Designing a minibinder against a DUF7344 domain-containing protein

The target, a DUF7344 domain-containing protein from Haloarculaceae, is represented by this sequence: MTGQETRTQPSLDAALTALADRKRRRVLVSLFGSGPESPSPPLHLHELHRVETEPQSFEIDMCHVHLPKLADEGYIQWDRDTGEIARGPRFDELRPLLDCLVENADELSGDVF

We start from this helical minibinder of 83 residues: HEEEEELWEDRELEKKAEMALLLIRILKRRIRRAASSEGEEEEEKRERKRRRYRNLIRLLFYYLRYNPRLRRYLRRRMRRRRN

The two are predicted to dock like this:
Amino acid sequence: MTGQETRTQPSLDAALTALADRKRRRVLVSLFGSGPESPSPPLHLHELHRVETEPQSFEIDMCHVHLPKLADEGYIQWDRDTGEIARGPRFDELRPLLDCLVENADELSGDVF
Amino acid sequence: HEEEEELWEDRELEKKAEMALLLIRILKRRIRRAASSEGEEEEEKRERKRRRYRNLIRLLFYYLRYNPRLRRYLRRRMRRRRN
């Protein structure tokens, strides 16, 4: 971090970018679903495979595109050695948006998740 | 004639636009629900929450309008929905 890192609007663009893809949303919602006071156990990529029709393609995209993108922005921490995914230092910037998505999930199309 | 990279970026742009529109819809609904809420909670807390949501909505609209590519996508989207 530059101590001079701009506190610009990049958080909104970064947040929308993070939430724009269904696979990234599923990761973030899974980490969020525990709520602020609930401990979130580490999430493993295999836990997300169960609903995918093409698990290998999903894993490749997750490991090469989506998880690095979320980790680079600080929204998650991803340990490549253990496969664990956890909330990152900037995860809380997403909470207002994730809360809106989760609270209204019943009314949204299946494409959201 | 188009590069795969450009198509990927266009799809990512479309996804961002749709996410922003979805959030605006959800936030507007939350403002309506907060206004009709009853509770012993201070009206001041409810008004702060509504103000926060309104500010986020304004930021989302600004985001959508300030980016010419997003604005172009939204114009095309509105035409399709009328069919």

Every structure and effect described here is computed, and nothing rests on a binding measurement.

The site is largely helical. Target L12, L16, L19, L97, C100 and L101 form a hydrophobic surface, accompanied by acidic residues such as D13, E103 and E107. The binder's first helix supplies most of the starting interface, from K15 to R30, and its second adds L56, L60 and Y63. We compare each variant with the current lead, the best design so far.

1. We begin with E12->Q, A20->S and I26->F, which together are expected to reduce affinity. Binder F26 keeps the isoleucine's contacts with target C100, N104 and L108 and adds L101. However, binder S20 only grazes target L16, where alanine sat snugly, and Q12 loses a faint contact with target R24. A polar serine may suit that leucine poorly.

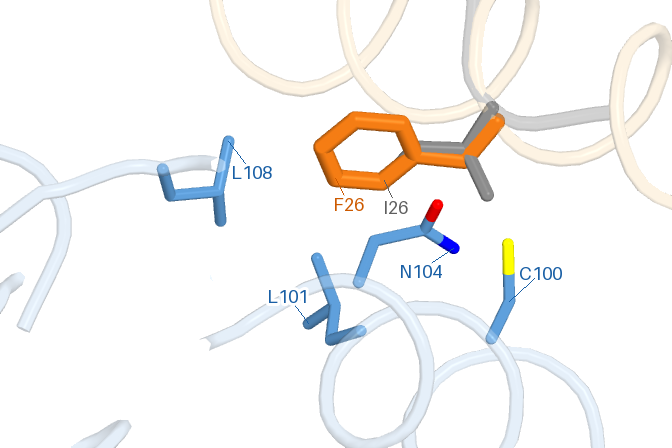
Binder I26->F beside target C100, L101, N104 and L108, with the old side chain gray, the new one orange and target residues blue. Here and below, any dashes link polar atoms that lie close in one sampled model; a bond that most other predictions lack is treated as absent in the text.

2. The combination M19->A, R25->H and L59->V is predicted to be harmful. Binder M19 lies against target L16, L19, R25 and L101, a patch that alanine can hardly reach. Binder positions 25 and 59 had only marginal contacts to begin with, so losing the long methionine is the likeliest cause.

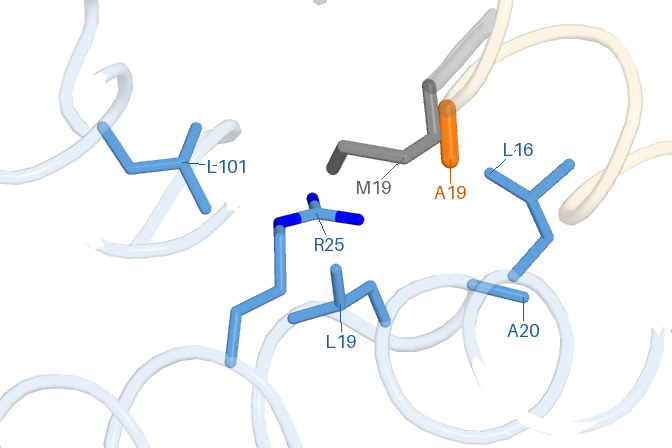
Binder M19->A with target L16, L19, A20, R25 and L101.

3. On the second helix, L60->V with Y63->F is expected to reduce affinity. The shorter valine keeps target L12 but loses L16. Phenylalanine lacks the hydroxyl that hydrogen-bonded to target D13, and it also leaves target L12. Either substitution could be responsible.

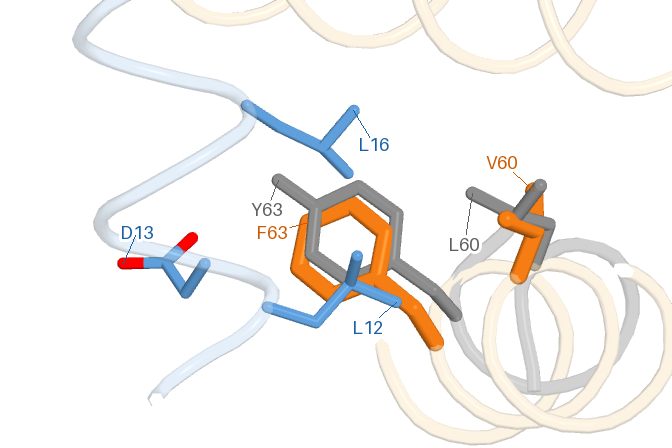
Binder Y63->F and L60->V with target L12, D13 and L16.

4. Next come E12->F and K16->E, predicted to be very harmful. No reliable bound arrangement emerges, so we have only the old contacts to reason from. Binder K16 forms a salt bridge with target D13 and rests against target L16 and T17. Glutamate would plausibly turn that attraction into repulsion.

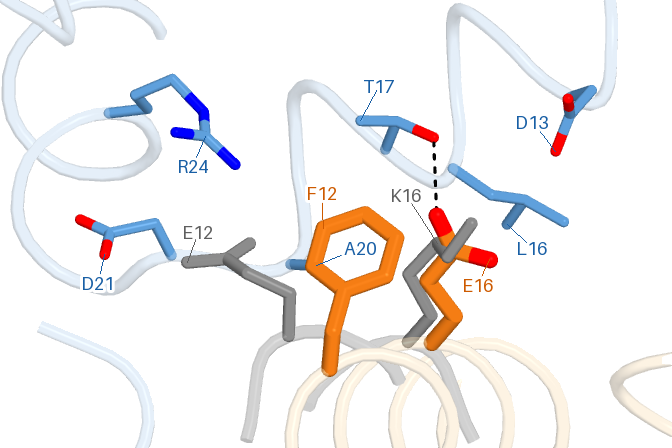
Binder K16->E and E12->F near target D13, L16, T17 and R24.

5. With E12->I, I26->M and L60->E, affinity is expected to be sharply reduced, and the binder's placement becomes uncertain. Binder L60 normally covers target L12 and L16, where burying a carboxylate should be costly. We cannot separate that from the other substitutions, including the loss of isoleucine beside target C100.

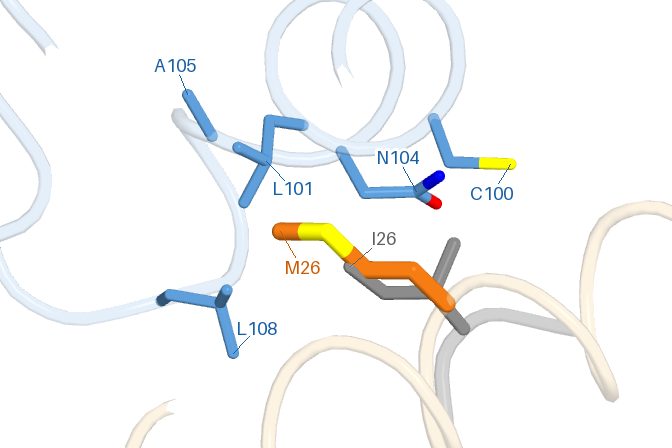
Binder I26->M with target C100, L101, N104 and L108.

6. The pair M19->W and L22->F is predicted to be harmful. Both rings find new partners: binder W19 reaches target V112, and F22 adds target L108. Yet binder positions 19 and 20 lose their hold on target L16, and binder L23 loses target L97 and L101. The added bulk seems to unseat the helix from the hydrophobic surface.

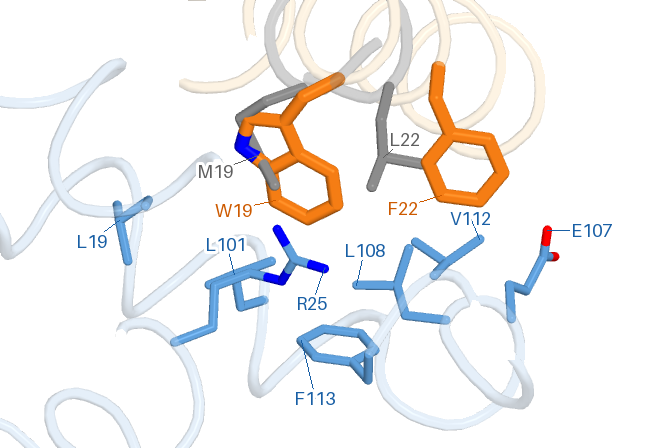
Binder M19->W and L22->F with target L19, R25, L101, L108 and V112.

7. Combining L22->P with L60->M is expected to reduce affinity greatly. The complex is too uncertain to read new contacts from. Binder L22 meets target V112 from within the first helix, and proline, lacking a backbone amide hydrogen, probably distorts that helix. How methionine alone would fare against target L12 and L16 remains open.

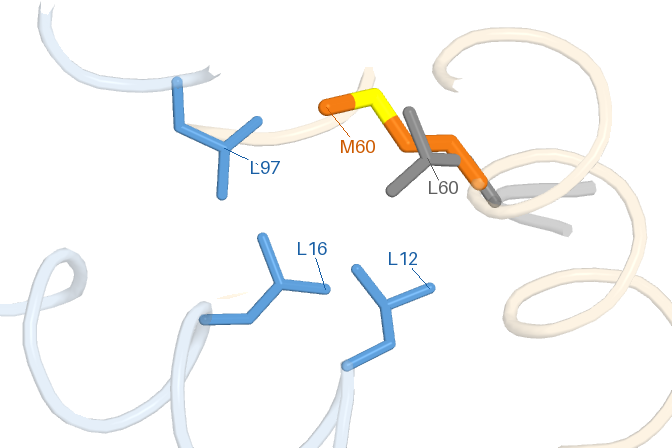
Binder L60->M with target L12, L16 and L97.

8. For E12->V, K16->L and Y63->F, the predicted effect is severely harmful, with no dependable model of the complex. Binder K16 and Y63 both engage target D13, by a salt bridge and a hydrogen bond respectively. Their replacements can form neither, which may leave the aspartate among nonpolar groups without a partner.

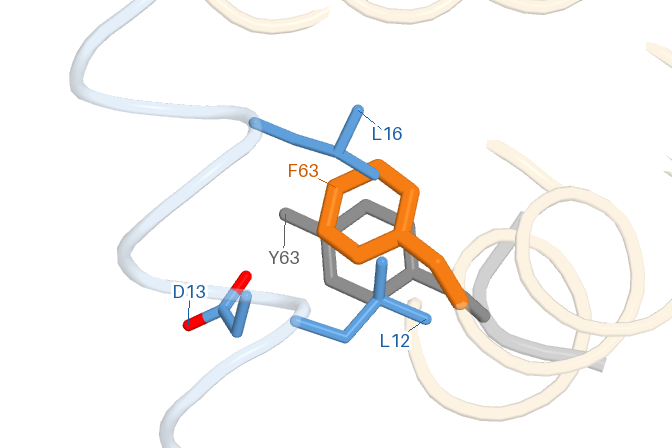
Binder Y63->F with target L12, D13 and L16.

9. Now take K15->A and L59->D, which are expected to enhance affinity. Binder A15 still meets target A20 but gives up the salt bridge to target D21. Binder D59 brushes target L12, as leucine did, and now Q9 too, while binder R30 gains a hydrogen bond to target N104. These modest shifts do not clearly explain the gain. Both substitutions pass into the current lead.

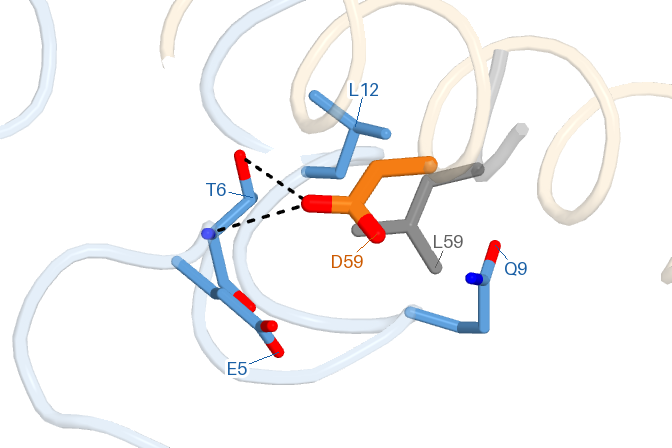
Binder L59->D near target E5, T6, Q9 and L12.

10. Pairing L23->R with D59->L is predicted to be very harmful, and leaves no trustworthy placement. Binder L23 nestles among target L97, C100 and L101, an unpromising home for a charge. Leucine at binder position 59 was compatible with the starting interface, so arginine is the stronger suspect.

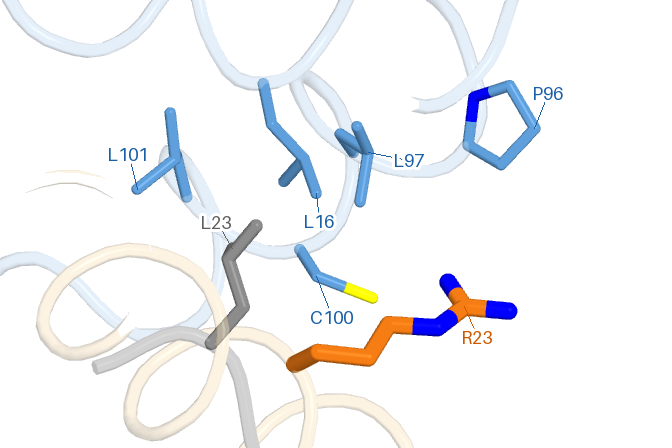
Binder L23->R with target L16, P96, L97, C100 and L101.

11. Together, K16->I, L27->D and L60->R are expected to reduce affinity drastically. The new contacts cannot be assigned with confidence. The variant removes the salt bridge to target D13 and puts charges where leucines covered target C100, L12 and L16. Any of these could contribute.

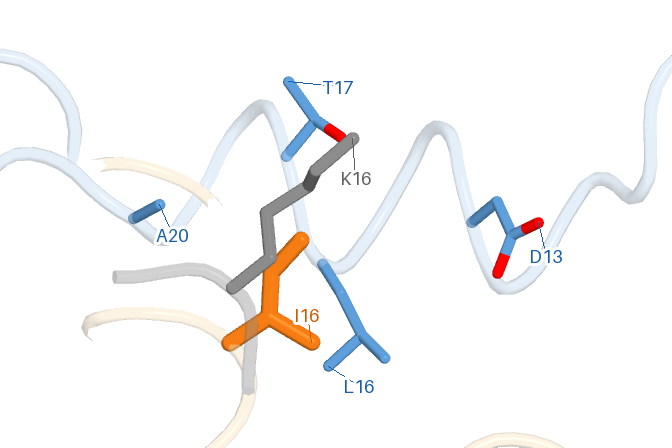
Binder K16->I with target D13, L16, T17 and A20.

12. The substitutions R30->M, Y62->K and Y63->W are predicted to be helpful. Binder M30 trades arginine's polar links to target E103 and N104 for packing against C100 and E103. Binder W63 keeps a hydrogen bond to target D13, presumably through its ring NH, and stays on target L16 while leaving L12. Binder K62, like the tyrosine, only skims target Q9, and binder K16 gains a hydrogen bond to target T17. No single substitution can take the credit, and all three join the current lead.

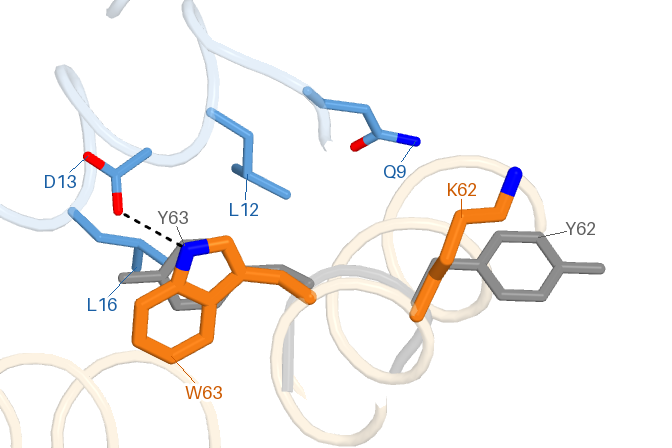
Binder Y63->W and Y62->K with target Q9, L12, D13 and L16.

13. With E5->I, I26->L and Y66->E, affinity is expected to stay about level. Binder L26 preserves the contacts with target C100, N104 and L108 and adds L101, as befits a similar aliphatic side chain. Binder position 5 stays off the target, and E66 only just reaches target Q9. The current lead is retained.

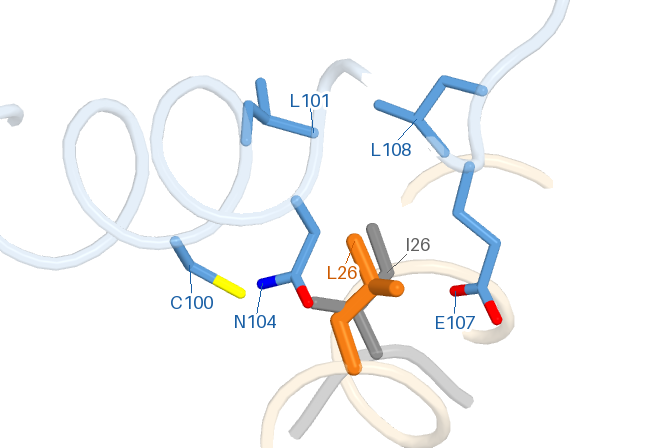
Binder I26->L with target C100, L101, N104 and L108.

14. The set I26->L, L27->A and Y66->E is predicted to be harmless, though without a gain to carry forward. Binder L26 behaves as before, and E66 has no lasting contact. Alanine at binder position 27 nearly lets go of target C100, but binder Y53 now meets that cysteine and hydrogen-bonds to target D99, which may compensate.

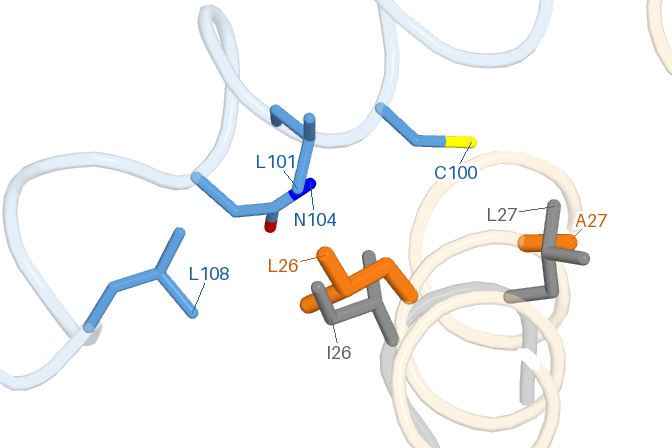
Binder I26->L and L27->A with target C100, L101, N104 and L108.

15. Consider K16->S, D59->Q and W63->N, a combination expected to reduce affinity. Binder S16 and N63 lose the bonds to target D13 and make only glancing contact with target L16, while binder Q59 remains peripheral. A new salt bridge from binder E12 to target R24 apparently cannot make up the difference. Small polar side chains seem to lack the reach needed here.

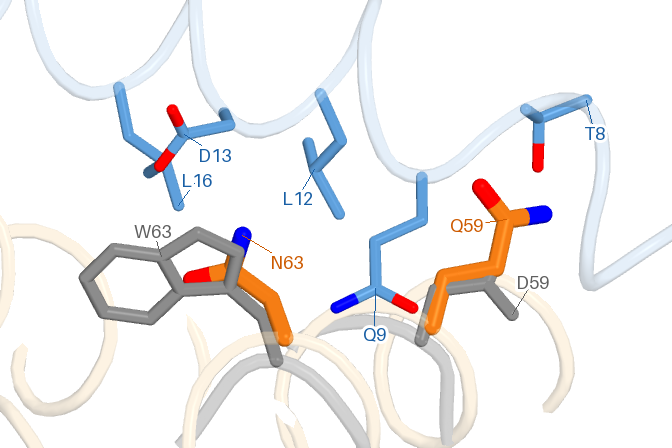
Binder W63->N and D59->Q with target Q9, L12, D13 and L16.

16. On the first helix, E9->T and S36->A are predicted to be harmless. Neither position holds a stable contact with the target before or after, which fits the lack of effect. We keep the current lead.

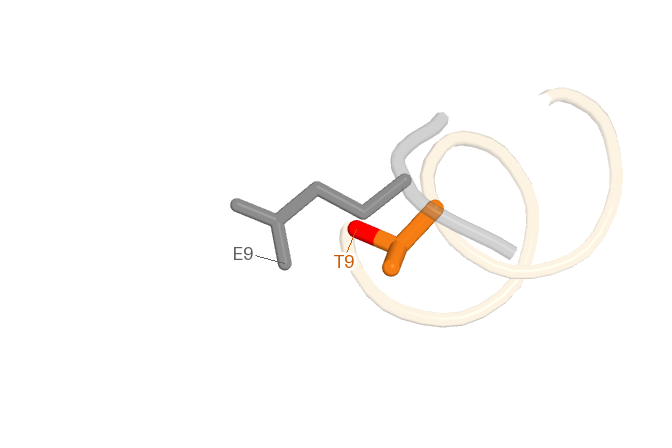
Binder E9->T, with no target residue near enough to be drawn.

17. Introducing A20->W and W63->I leaves expected affinity about unchanged. Binder W20 lies against target L16, as alanine did. Binder I63 contacts target L12 and D13 without a hydrogen bond, and both it and L60 lose target L16. Meanwhile binder E12, A15 and L56 pick up target R24, A20 and L12, respectively. The hydrogen bond thus appears dispensable in this setting, though the variant is not adopted.

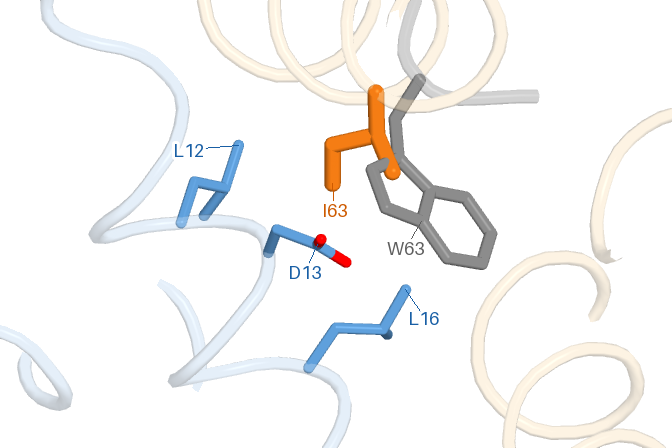
Binder W63->I with target L12, D13 and L16.

18. For I26->L with R79->A, the predicted effect is neutral. Leucine meets the same target residues as isoleucine, and binder position 79, on the third helix, stays out of contact. Binder L22 and L23 add target L108 and C100, respectively, without evident benefit, so the current lead stands.

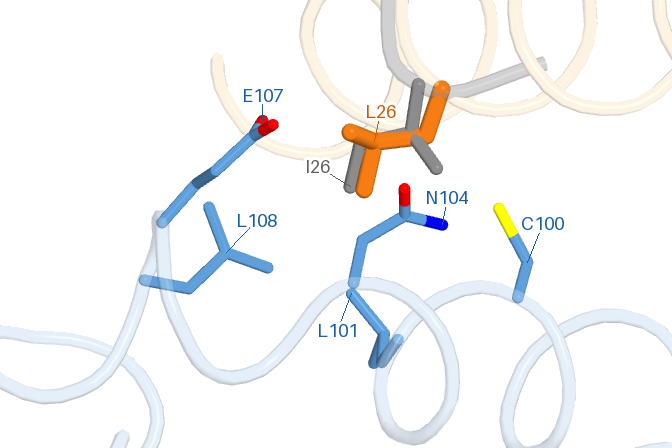
Binder I26->L beside target C100, L101, N104, E107 and L108.

19. The variant with I26->L and R71->Q is predicted to be harmless. Leucine again covers target C100, N104 and L108, and neither side chain at binder position 71 engages the target. With no advantage, these substitutions are left behind.

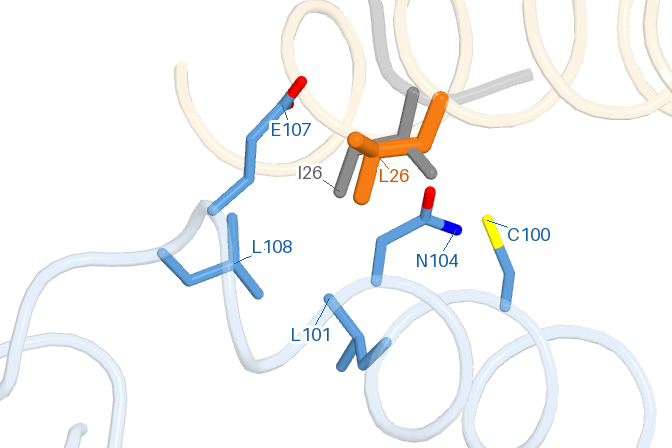
Binder I26->L among target C100, L101, N104, E107 and L108.

The best design overall is therefore variant 12, carrying K15->A, R30->M, L59->D, Y62->K and Y63->W. Together these are expected to enhance affinity greatly over the start, and the interface is modelled with confidence.

Its sequence is: HEEEEELWEDRELEAKAEMALLLIRILKRMIRRAASSEGEEEEEKRERKRRRYRNLIRDLFKWLRYNPRLRRYLRRRMRRRRN

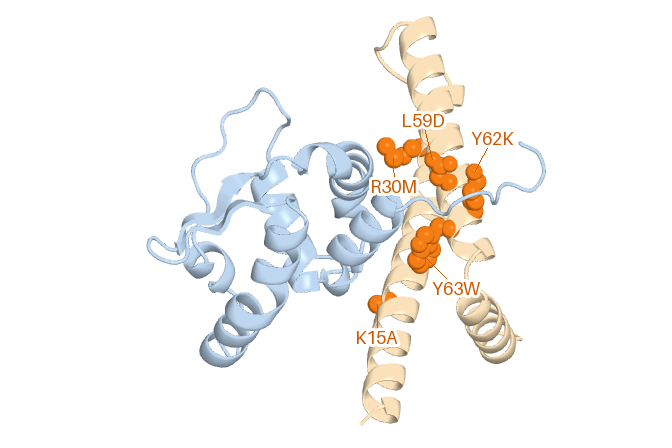
The final complex, with the target pale blue, the binder pale orange and side chains that differ from the start as orange spheres.

So what does this target want? The predictions favor a fitted hydrophobic face: binder M19 against target L16 and L19, binder L23 and L56 around target L97, and binder L60 against target L12 and L16. Near target C100, binder position 26 accepts isoleucine or leucine, position 27 can tolerate alanine, and methionine at 30 belongs to the favored combination.

Around target D13, the predictions favor lysine at binder position 16, since every variant replacing it fares worse, though always alongside other substitutions. Binder position 63 is well served by tryptophan or tyrosine, which both pack and donate a hydrogen bond, while isoleucine is tolerated together with W20. Binder R29 keeps its salt bridge to target E107 but is untested, and the pairing of A15 with D59 is preferred despite costing a salt bridge.

As far as these combined substitutions allow us to infer, the predictions favor avoiding charges at binder positions 23 and 60, an acid at 16, proline within the first helix, and much smaller or bulkier side chains at 19.